Side-chain swaps in a minibinder against ribonuclease VapC

The target was ribonuclease VapC: MNVVDSSAWLEYFADGSNADFFSAAVENTEDLVVPVITLYEVFKRVLQQRDENAAMQAVALMQQGQVVELSAALALSAAQLSHELKLPMADSLILATARRYGATLWTQDNDFEGIEGVRYITKG

The starting minibinder was: HLTPEQIQELQEILREKIAALFAMKSLLVDKPGLLSSAEEYERVRQEFKKVKREARATLKIIFRANQ

Predicted complex (target, then binder):
């Protein structure tokens, strides 16, 4: 099982220097878990950088994985992680979702560097 | 670099591929009983994989067209 954070999705779609690293998780859609907060973040960023059509199309491709909604239990788990690990809210929601599904979190966001269950690569 | 008309054509192609992806996913996951055989299921599953690759490639081209 794999979770991809928003920075990694954007790197993949932009075909940046780390896109190949993330392709292993993104393209294995049968084992892909998609926290709903990543749909929000990717849509907003692509809407800002490009247009609504591109944003909708990016999100539609993300939805080929298993989208995970934000439950009360998940939100409380994420809040505890945010407090303990000093993570921003969105990062804590993504990590909490990954841990709930026993998934590896793929990222280039250094907020996650050194955290258990995370595959981190430095931005190129 | 692509013209605005070429970008619009790619967006139309991608919209059709995305519609096909949602239809095939629904058929393979939600309604597999509508497929008449294991061979038909496997054929749709292989088409689904192919169209996913095409859709990802098409979106990357659209993303690159913005300078």
């Amino acid at each position: 099982m794999n979770v991809v954070d928003s920075s990694a999705w954007l790197e993949y779609f932009a075909d940046g220097s780390n896109a190949d690293f993330f392709s292993a998780a993104v393209e294995n859609t049968e084992d892909l878990v998609v926290p709903v907060i990543t749909l929000y973040e990717v849509f907003k960023r692509v809407l800002q950088q490009r247009d609504e059509n591109a944003a909708m199309q990016a999100v539609a491709l993300m939805q080929q994985g298993q989208v995970v909604e934000l439950s009360a239990a998940l939100a409380l788990s994420a809040a505890q992680l945010s407090h303990e690990l000093k993570l921003p809210m969105a990062d804590s929601l993504i990590l909490a979702t990954a841990r709930r599904y026993g998934a590896t979190l793929w990222t280039q966001d250094n907020d996650f560097e050194g955290i258990e269950g995370v595959r981190y690569i430095t931005k190129g | 670099h692509l013209t605005p008309e070429q970008i619009q054509e790619l967006q139309e192609i991608l919209r059709e591929k995305i519609a096909a992806l949602f239809a095939m996913k629904s058929l393979l996951v939600d309604k597999p009983g509508l497929l008449s055989s294991a061979e038909e299921y496997e054929r749709v599953r292989q088409e689904f994989k192919k169209v996913k690759r095409e859709a990802r490639a098409t979106l990357k081209i659209i993303f690159r067209a913005n300078q």

None of these binders was made or tested, so all structures and binding effects are predictions.

The first variant combined R15->N in the binder's first helix with R56->L in its second. R15 had only grazed target Q57, while R56 had hydrogen-bonded to target Y12 and formed a salt bridge with E27. Bearing both swaps, the binder was predicted to bind more strongly, and it became the reference. N15 hydrogen-bonded to target Q57, and L56 rested against target Y12 and L61. An amide partner for glutamine and a nonpolar partner for a hydrophobic patch could both have helped.

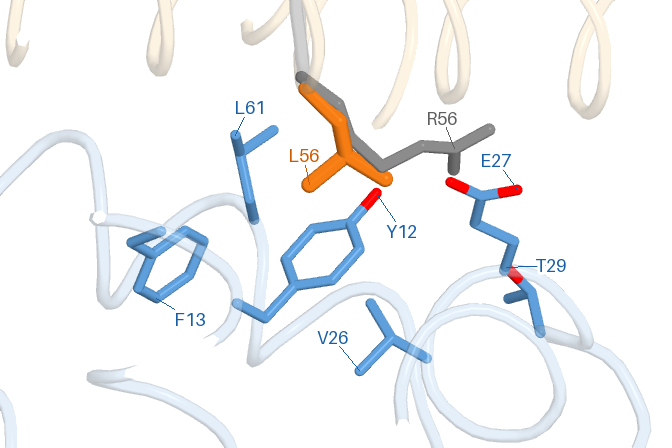
R56->L, with the old side chain in gray, the new one in orange, and target residues including Y12, E27 and L61 in blue. Throughout, dashed lines are the polar contacts of just the one model drawn; a bond that most other predictions lack is treated as absent in the text.

L21->H and L59->F replaced two leucines, the first lying against target Q64 and the second against target F13, A58 and L61. This form was modelled to grip less tightly than the reference. Both new residues kept those partners, and F59 added target Q57, but binder K25 lost its hold on target Q64 and G65. The rings may have shifted the fit, though neither could be blamed alone.

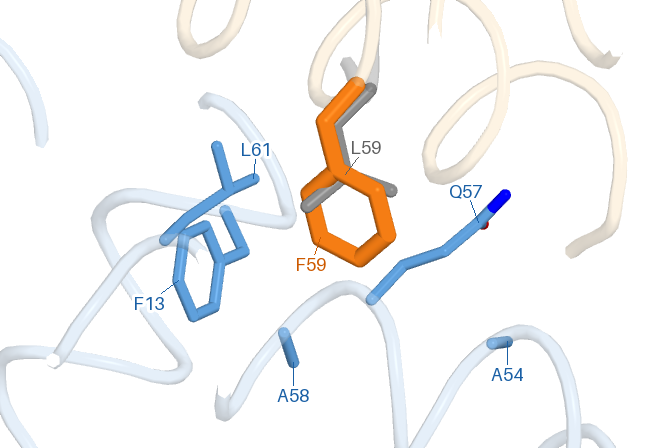
L59->F among target F13, Q57, A58 and L61.

N15->V exchanged the asparagine that hydrogen-bonded to target Q57. The prediction classed this swap as affinity-reducing. Valine made only glancing contact with that glutamine. Its lack of a polar group may have mattered, as may its branching next to the backbone, which suits helices poorly.

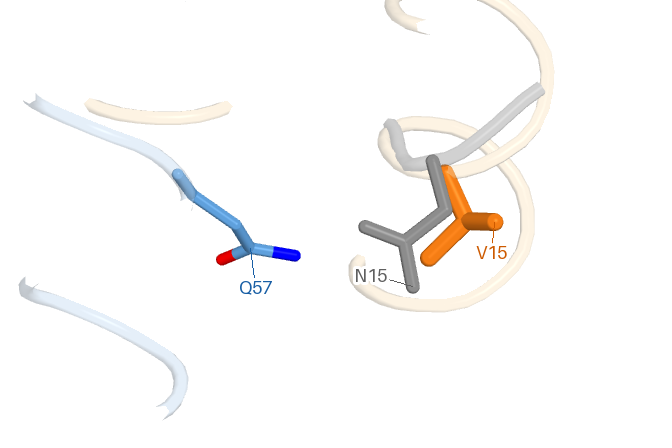
N15->V beside target Q57.

L59->S came with Q67->L. L59 had sat on target F13, A58 and L61, while Q67, at the binder's tail, had scarcely reached target R50. The variant was expected to show weaker binding than the reference. S59 hardly met target F13 and L61, although L67 now leaned on target R50. A small polar serine probably left the hydrophobic patch poorly covered, and the extra tail contact did not make up for it.

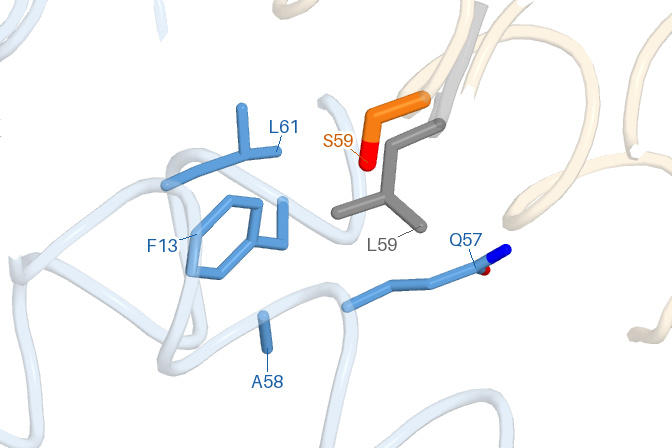
L59->S among target F13, Q57, A58 and L61.

K25->Y was paired with Q67->E. K25 had hydrogen-bonded to the target backbone at Q63 and G65 and lain along Q64, whereas binder Q67 had only brushed target R50. With these swaps, the binder was predicted to bind far less strongly. Y25 merely skimmed target Q64 and G65, and E67 remained peripheral. The lost backbone bonds were a likely cause, since a flexible lysine can bring its ammonium group to carbonyl oxygens that a rigid tyrosine may miss.

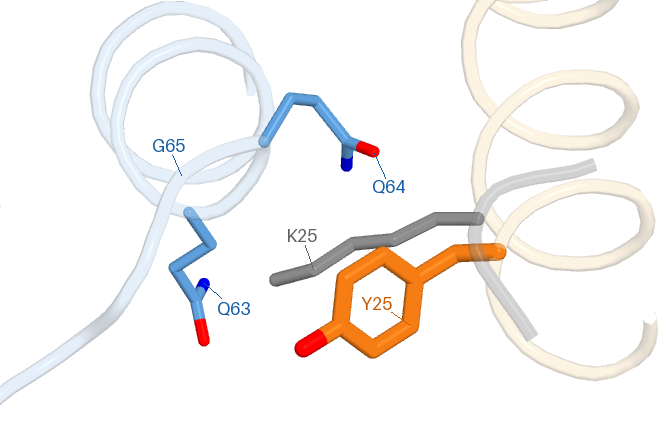
K25->Y beside target Q63, Q64 and G65.

Another variant joined K25->Q to F63->E. K25 had held the target backbone at Q63 and G65, and F63 had nestled against target F13, V46 and R50. This form was computed to grip far less tightly. It could not be placed reliably on the target, so its contacts were unknown. Removing the lysine's charge while putting an acid into a largely nonpolar site plausibly weakened two separate parts of the interface.

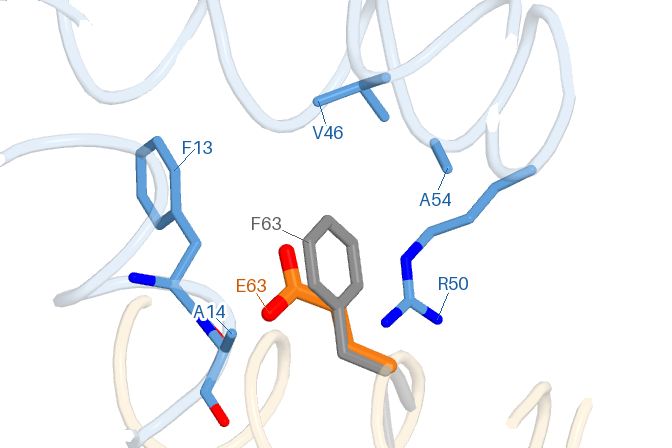
F63->E, laid onto the reference pose, near target F13, V46 and R50.

L56->W and N66->E both lay in the second helix, where L56 had touched target Y12 and L61 and N66 had just reached target R50. The prediction classed the pair as strongly affinity-reducing. Yet W56 spread across target W9, Y12, F13, V26 and L61, and E66 formed a salt bridge with target R50. Meanwhile, binder R45, F48 and K52 lost contacts with target E30, T29 and V26, respectively. The bulky indole may have displaced that stretch of helix, although its effect was not isolated.

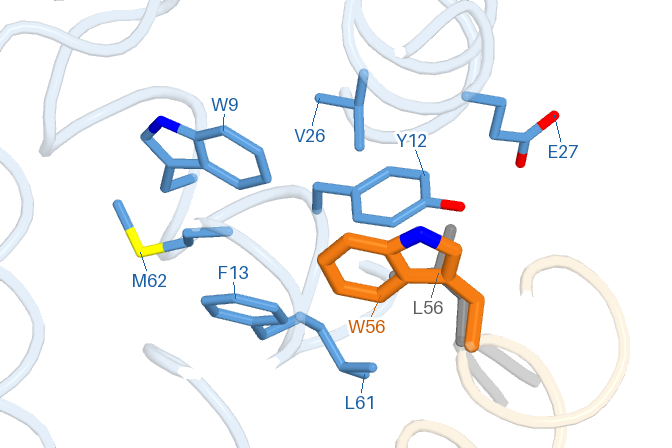
L56->W among target W9, Y12, F13, V26 and L61.

F63->K, made alone, replaced the ring that lay against target F13, V46 and R50. The variant was expected to show far weaker binding than the reference. No dependable bound arrangement emerged. Both variants with a charge at binder position 63 had now fared this way, suggesting that the site needed a large nonpolar group.

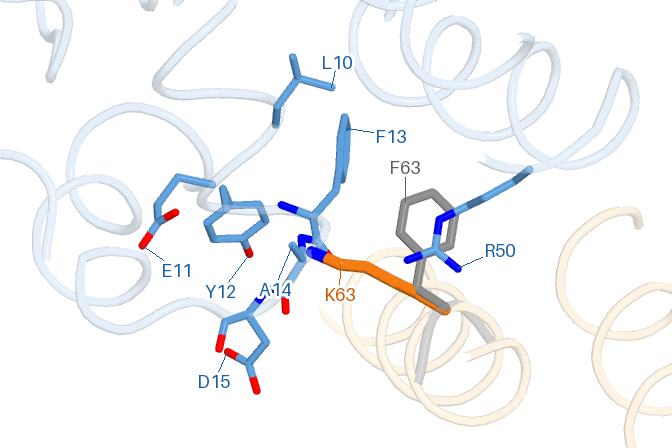
F63->K, laid onto the reference pose, near target F13, A14 and R50.

N15->S was combined with L59->F. N15 had bonded to target Q57, and L59 had covered target F13, A58 and L61. Bearing both swaps, the binder was predicted to bind with about unchanged strength, and the reference stood. S15 had no lasting contact, but F59 added target A54 and Q57, and binder Q11 gained hydrogen bonds to target N53 and Q57. These gains may have offset the loss. Phenylalanine was thus tolerable at position 59 in this setting, which cast suspicion on L21->H in the earlier pair.

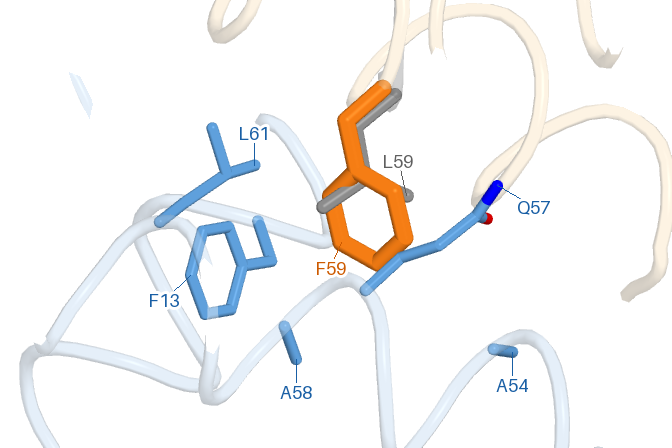
L59->F among target F13, A54, Q57, A58 and L61.

L56->P changed the leucine resting on target Y12 and L61. The proline form was modelled to grip less tightly. P56 retained only target Y12, and binder R45 lost its salt bridge to target E30. Proline has a shorter reach and lacks the backbone hydrogen that a helix uses, so it probably disturbed both packing and helix geometry.

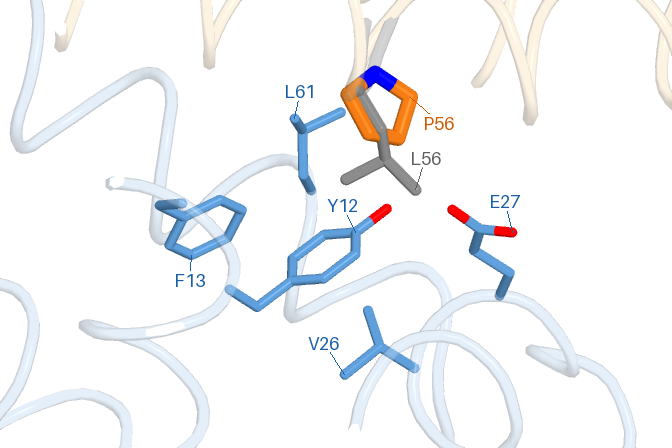
L56->P near target Y12, V26 and L61.

Q67->Y altered the terminal residue, which had made only passing contact with target R50. The prediction classed it as affinity-neutral, and it was not kept. Tyrosine engaged that arginine no more closely, presumably because the tail lay at the edge of the interface.

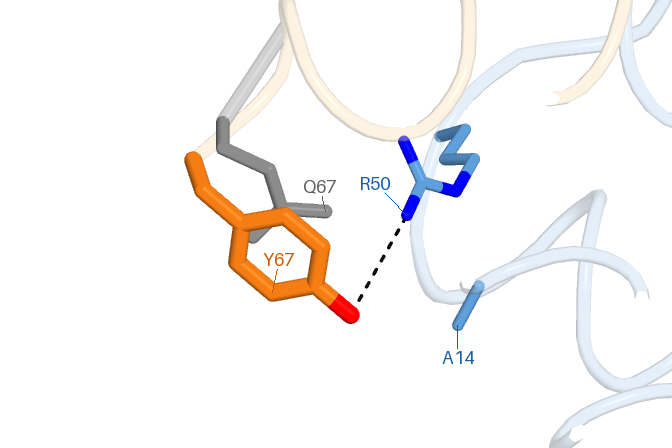
Q67->Y near target A14 and R50.

L21->P and L59->N changed a leucine in each helix, one facing target Q64 and the other target F13, A58 and L61. The variant was expected to show far weaker binding than the reference. Its position on the target was too uncertain to assign contacts. A proline within the first helix and a polar amide on the hydrophobic patch could each have contributed.

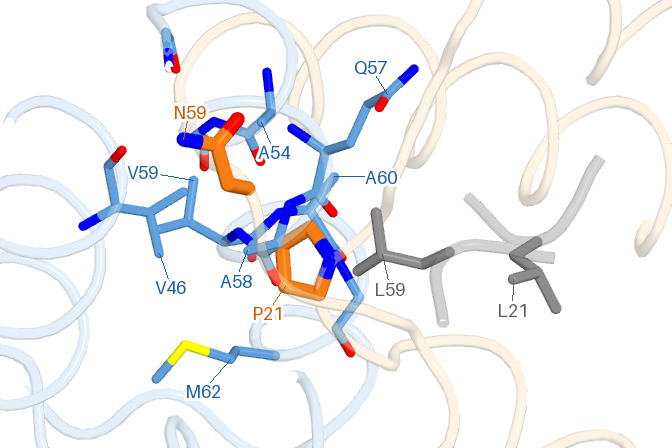
L59->N and L21->P, laid onto the reference pose, with target residues including Q57, A58, A60 and L61.

K52->Y replaced a second-helix lysine that had hydrogen-bonded to target T29 and the backbone of V26. Bearing this swap, the binder was predicted to bind more strongly, and it became the reference, with N15 and L56 retained. Y52 hydrogen-bonded to the target backbone at V26 and L61 and lay against target T29, L61 and Q64. Tyrosine probably suited this mixed site because its hydroxyl preserved polar bonding while its ring supplied a broad packing surface.

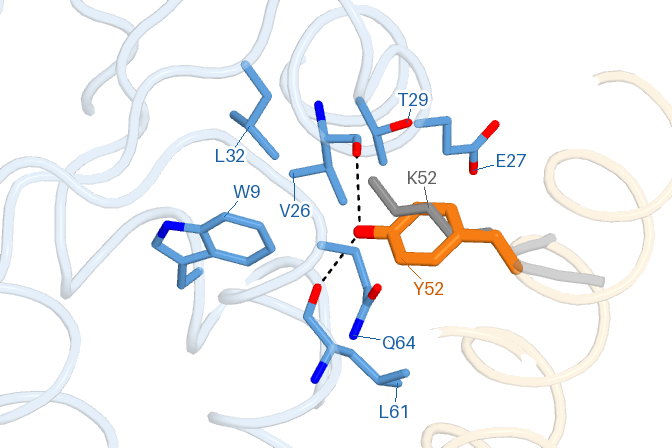
K52->Y among target V26, T29, L61 and Q64.

R64->Y exchanged an arginine, late in the second helix, that formed a salt bridge with target D15. This form was computed to grip about as tightly as the new reference and was not adopted. Y64 found no consistent partner, so the bridge apparently contributed little, as is common for ion pairs open to water.

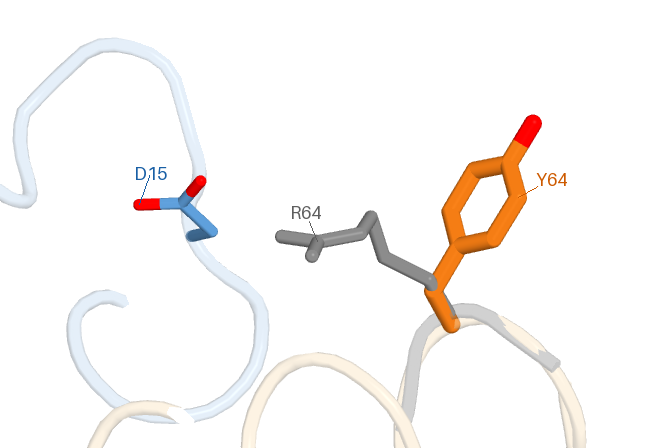
R64->Y near target D15.

I18->F enlarged a first-helix residue that sat against target Q57 and A60. The prediction classed the swap as affinity-reducing. F18 also reached target L61, but binder L21 came away from target Q64, and binder F22 from target A60. The ring seemed to win its extra contact at the expense of its neighbors.

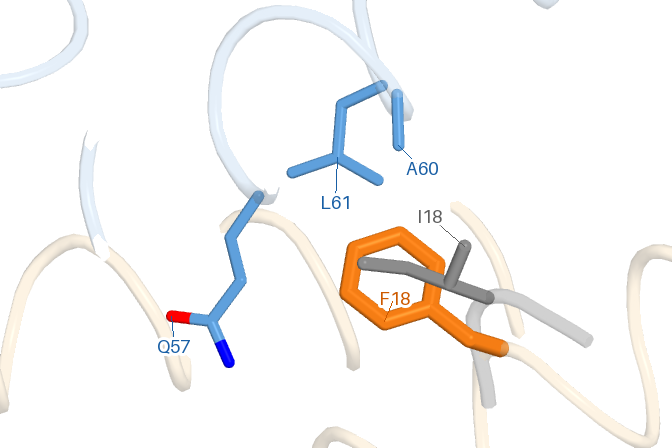
I18->F beside target Q57, A60 and L61.

I18->F was then paired with K49->Y. I18 had rested on target Q57 and A60, while K49, in the second helix, had hardly met target E30. The variant was expected to show weaker binding than the reference. Y49 lay along target N28, T29 and E30, hydrogen-bonding to T29 and E30, but binder L21 and F22 again lost packing. The new loop contacts apparently could not repay the cost of F18.

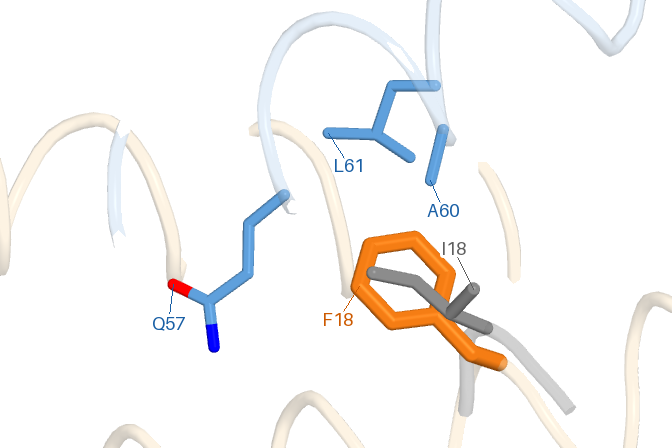
I18->F in the paired variant, beside target Q57, A60 and L61.

K60->T shortened a second-helix residue that had touched target Y12 and formed a salt bridge with D15. With this swap, the binder was predicted to bind about as strongly, and the reference stayed. T60 hydrogen-bonded to the backbone of target F13 and still touched D15. Binder R64 also lost its bridge to target D15 but bonded to the backbone of target A14, so backbone bonds may have stood in for the ion pairs.

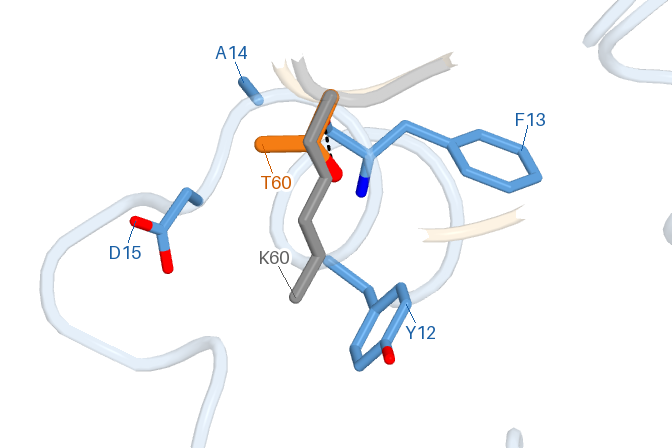
K60->T near target Y12, F13, A14 and D15.

Q67->N trimmed the tail residue, which had lightly brushed target A14 and R50. This form was modelled to grip about as tightly and was not carried forward. N67 only grazed target R50, again consistent with a position that contributed little.

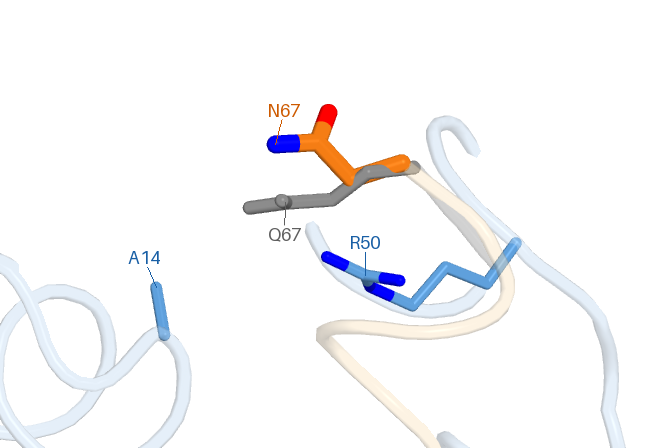
Q67->N near target A14 and R50.

The best design overall carried R15->N, K52->Y and R56->L. It was predicted to bind far more strongly than the start, with a confidently modelled interface. Its sequence was: HLTPEQIQELQEILNEKIAALFAMKSLLVDKPGLLSSAEEYERVRQEFKKVYREALATLKIIFRANQ

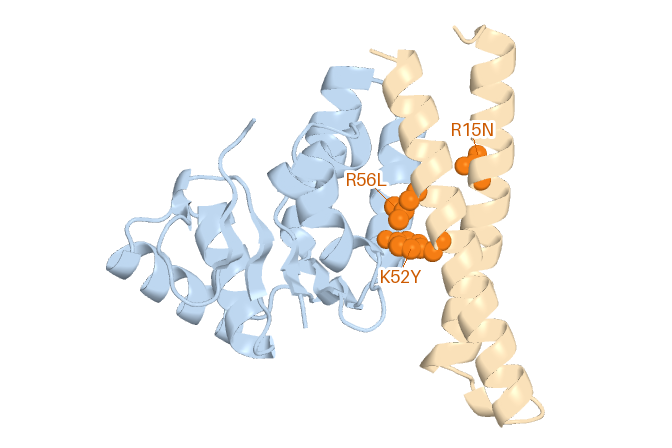
The whole final complex, with the target in pale blue, the binder in pale orange, and the side chains changed by R15->N, K52->Y and R56->L as orange spheres.

Taken together, the predictions favored a second helix that covered target Y12, F13, V46 and L61 with well-fitted nonpolar side chains: leucine at binder position 56, leucine at 59 (phenylalanine was tolerated in one pairing) and phenylalanine at 63. Beside them, they favored tyrosine at 52, which combined packing with hydrogen bonds to the target backbone. On the first helix, they preferred asparagine to valine at 15, opposite target Q57, and isoleucine to phenylalanine at 18. Binder L21 and K25 also appeared worth keeping against the target's Q63 to G65 stretch, although that evidence came only from paired swaps.

Binder positions 60, 64 and 67 accepted the single swaps tried, and salt bridges to target D15 appeared dispensable. The predictions disfavored variants with a charge at 63, a small polar residue at 59, proline within either helix, or a bulky ring at 18 or 56, where added local contacts came with losses elsewhere along the helix.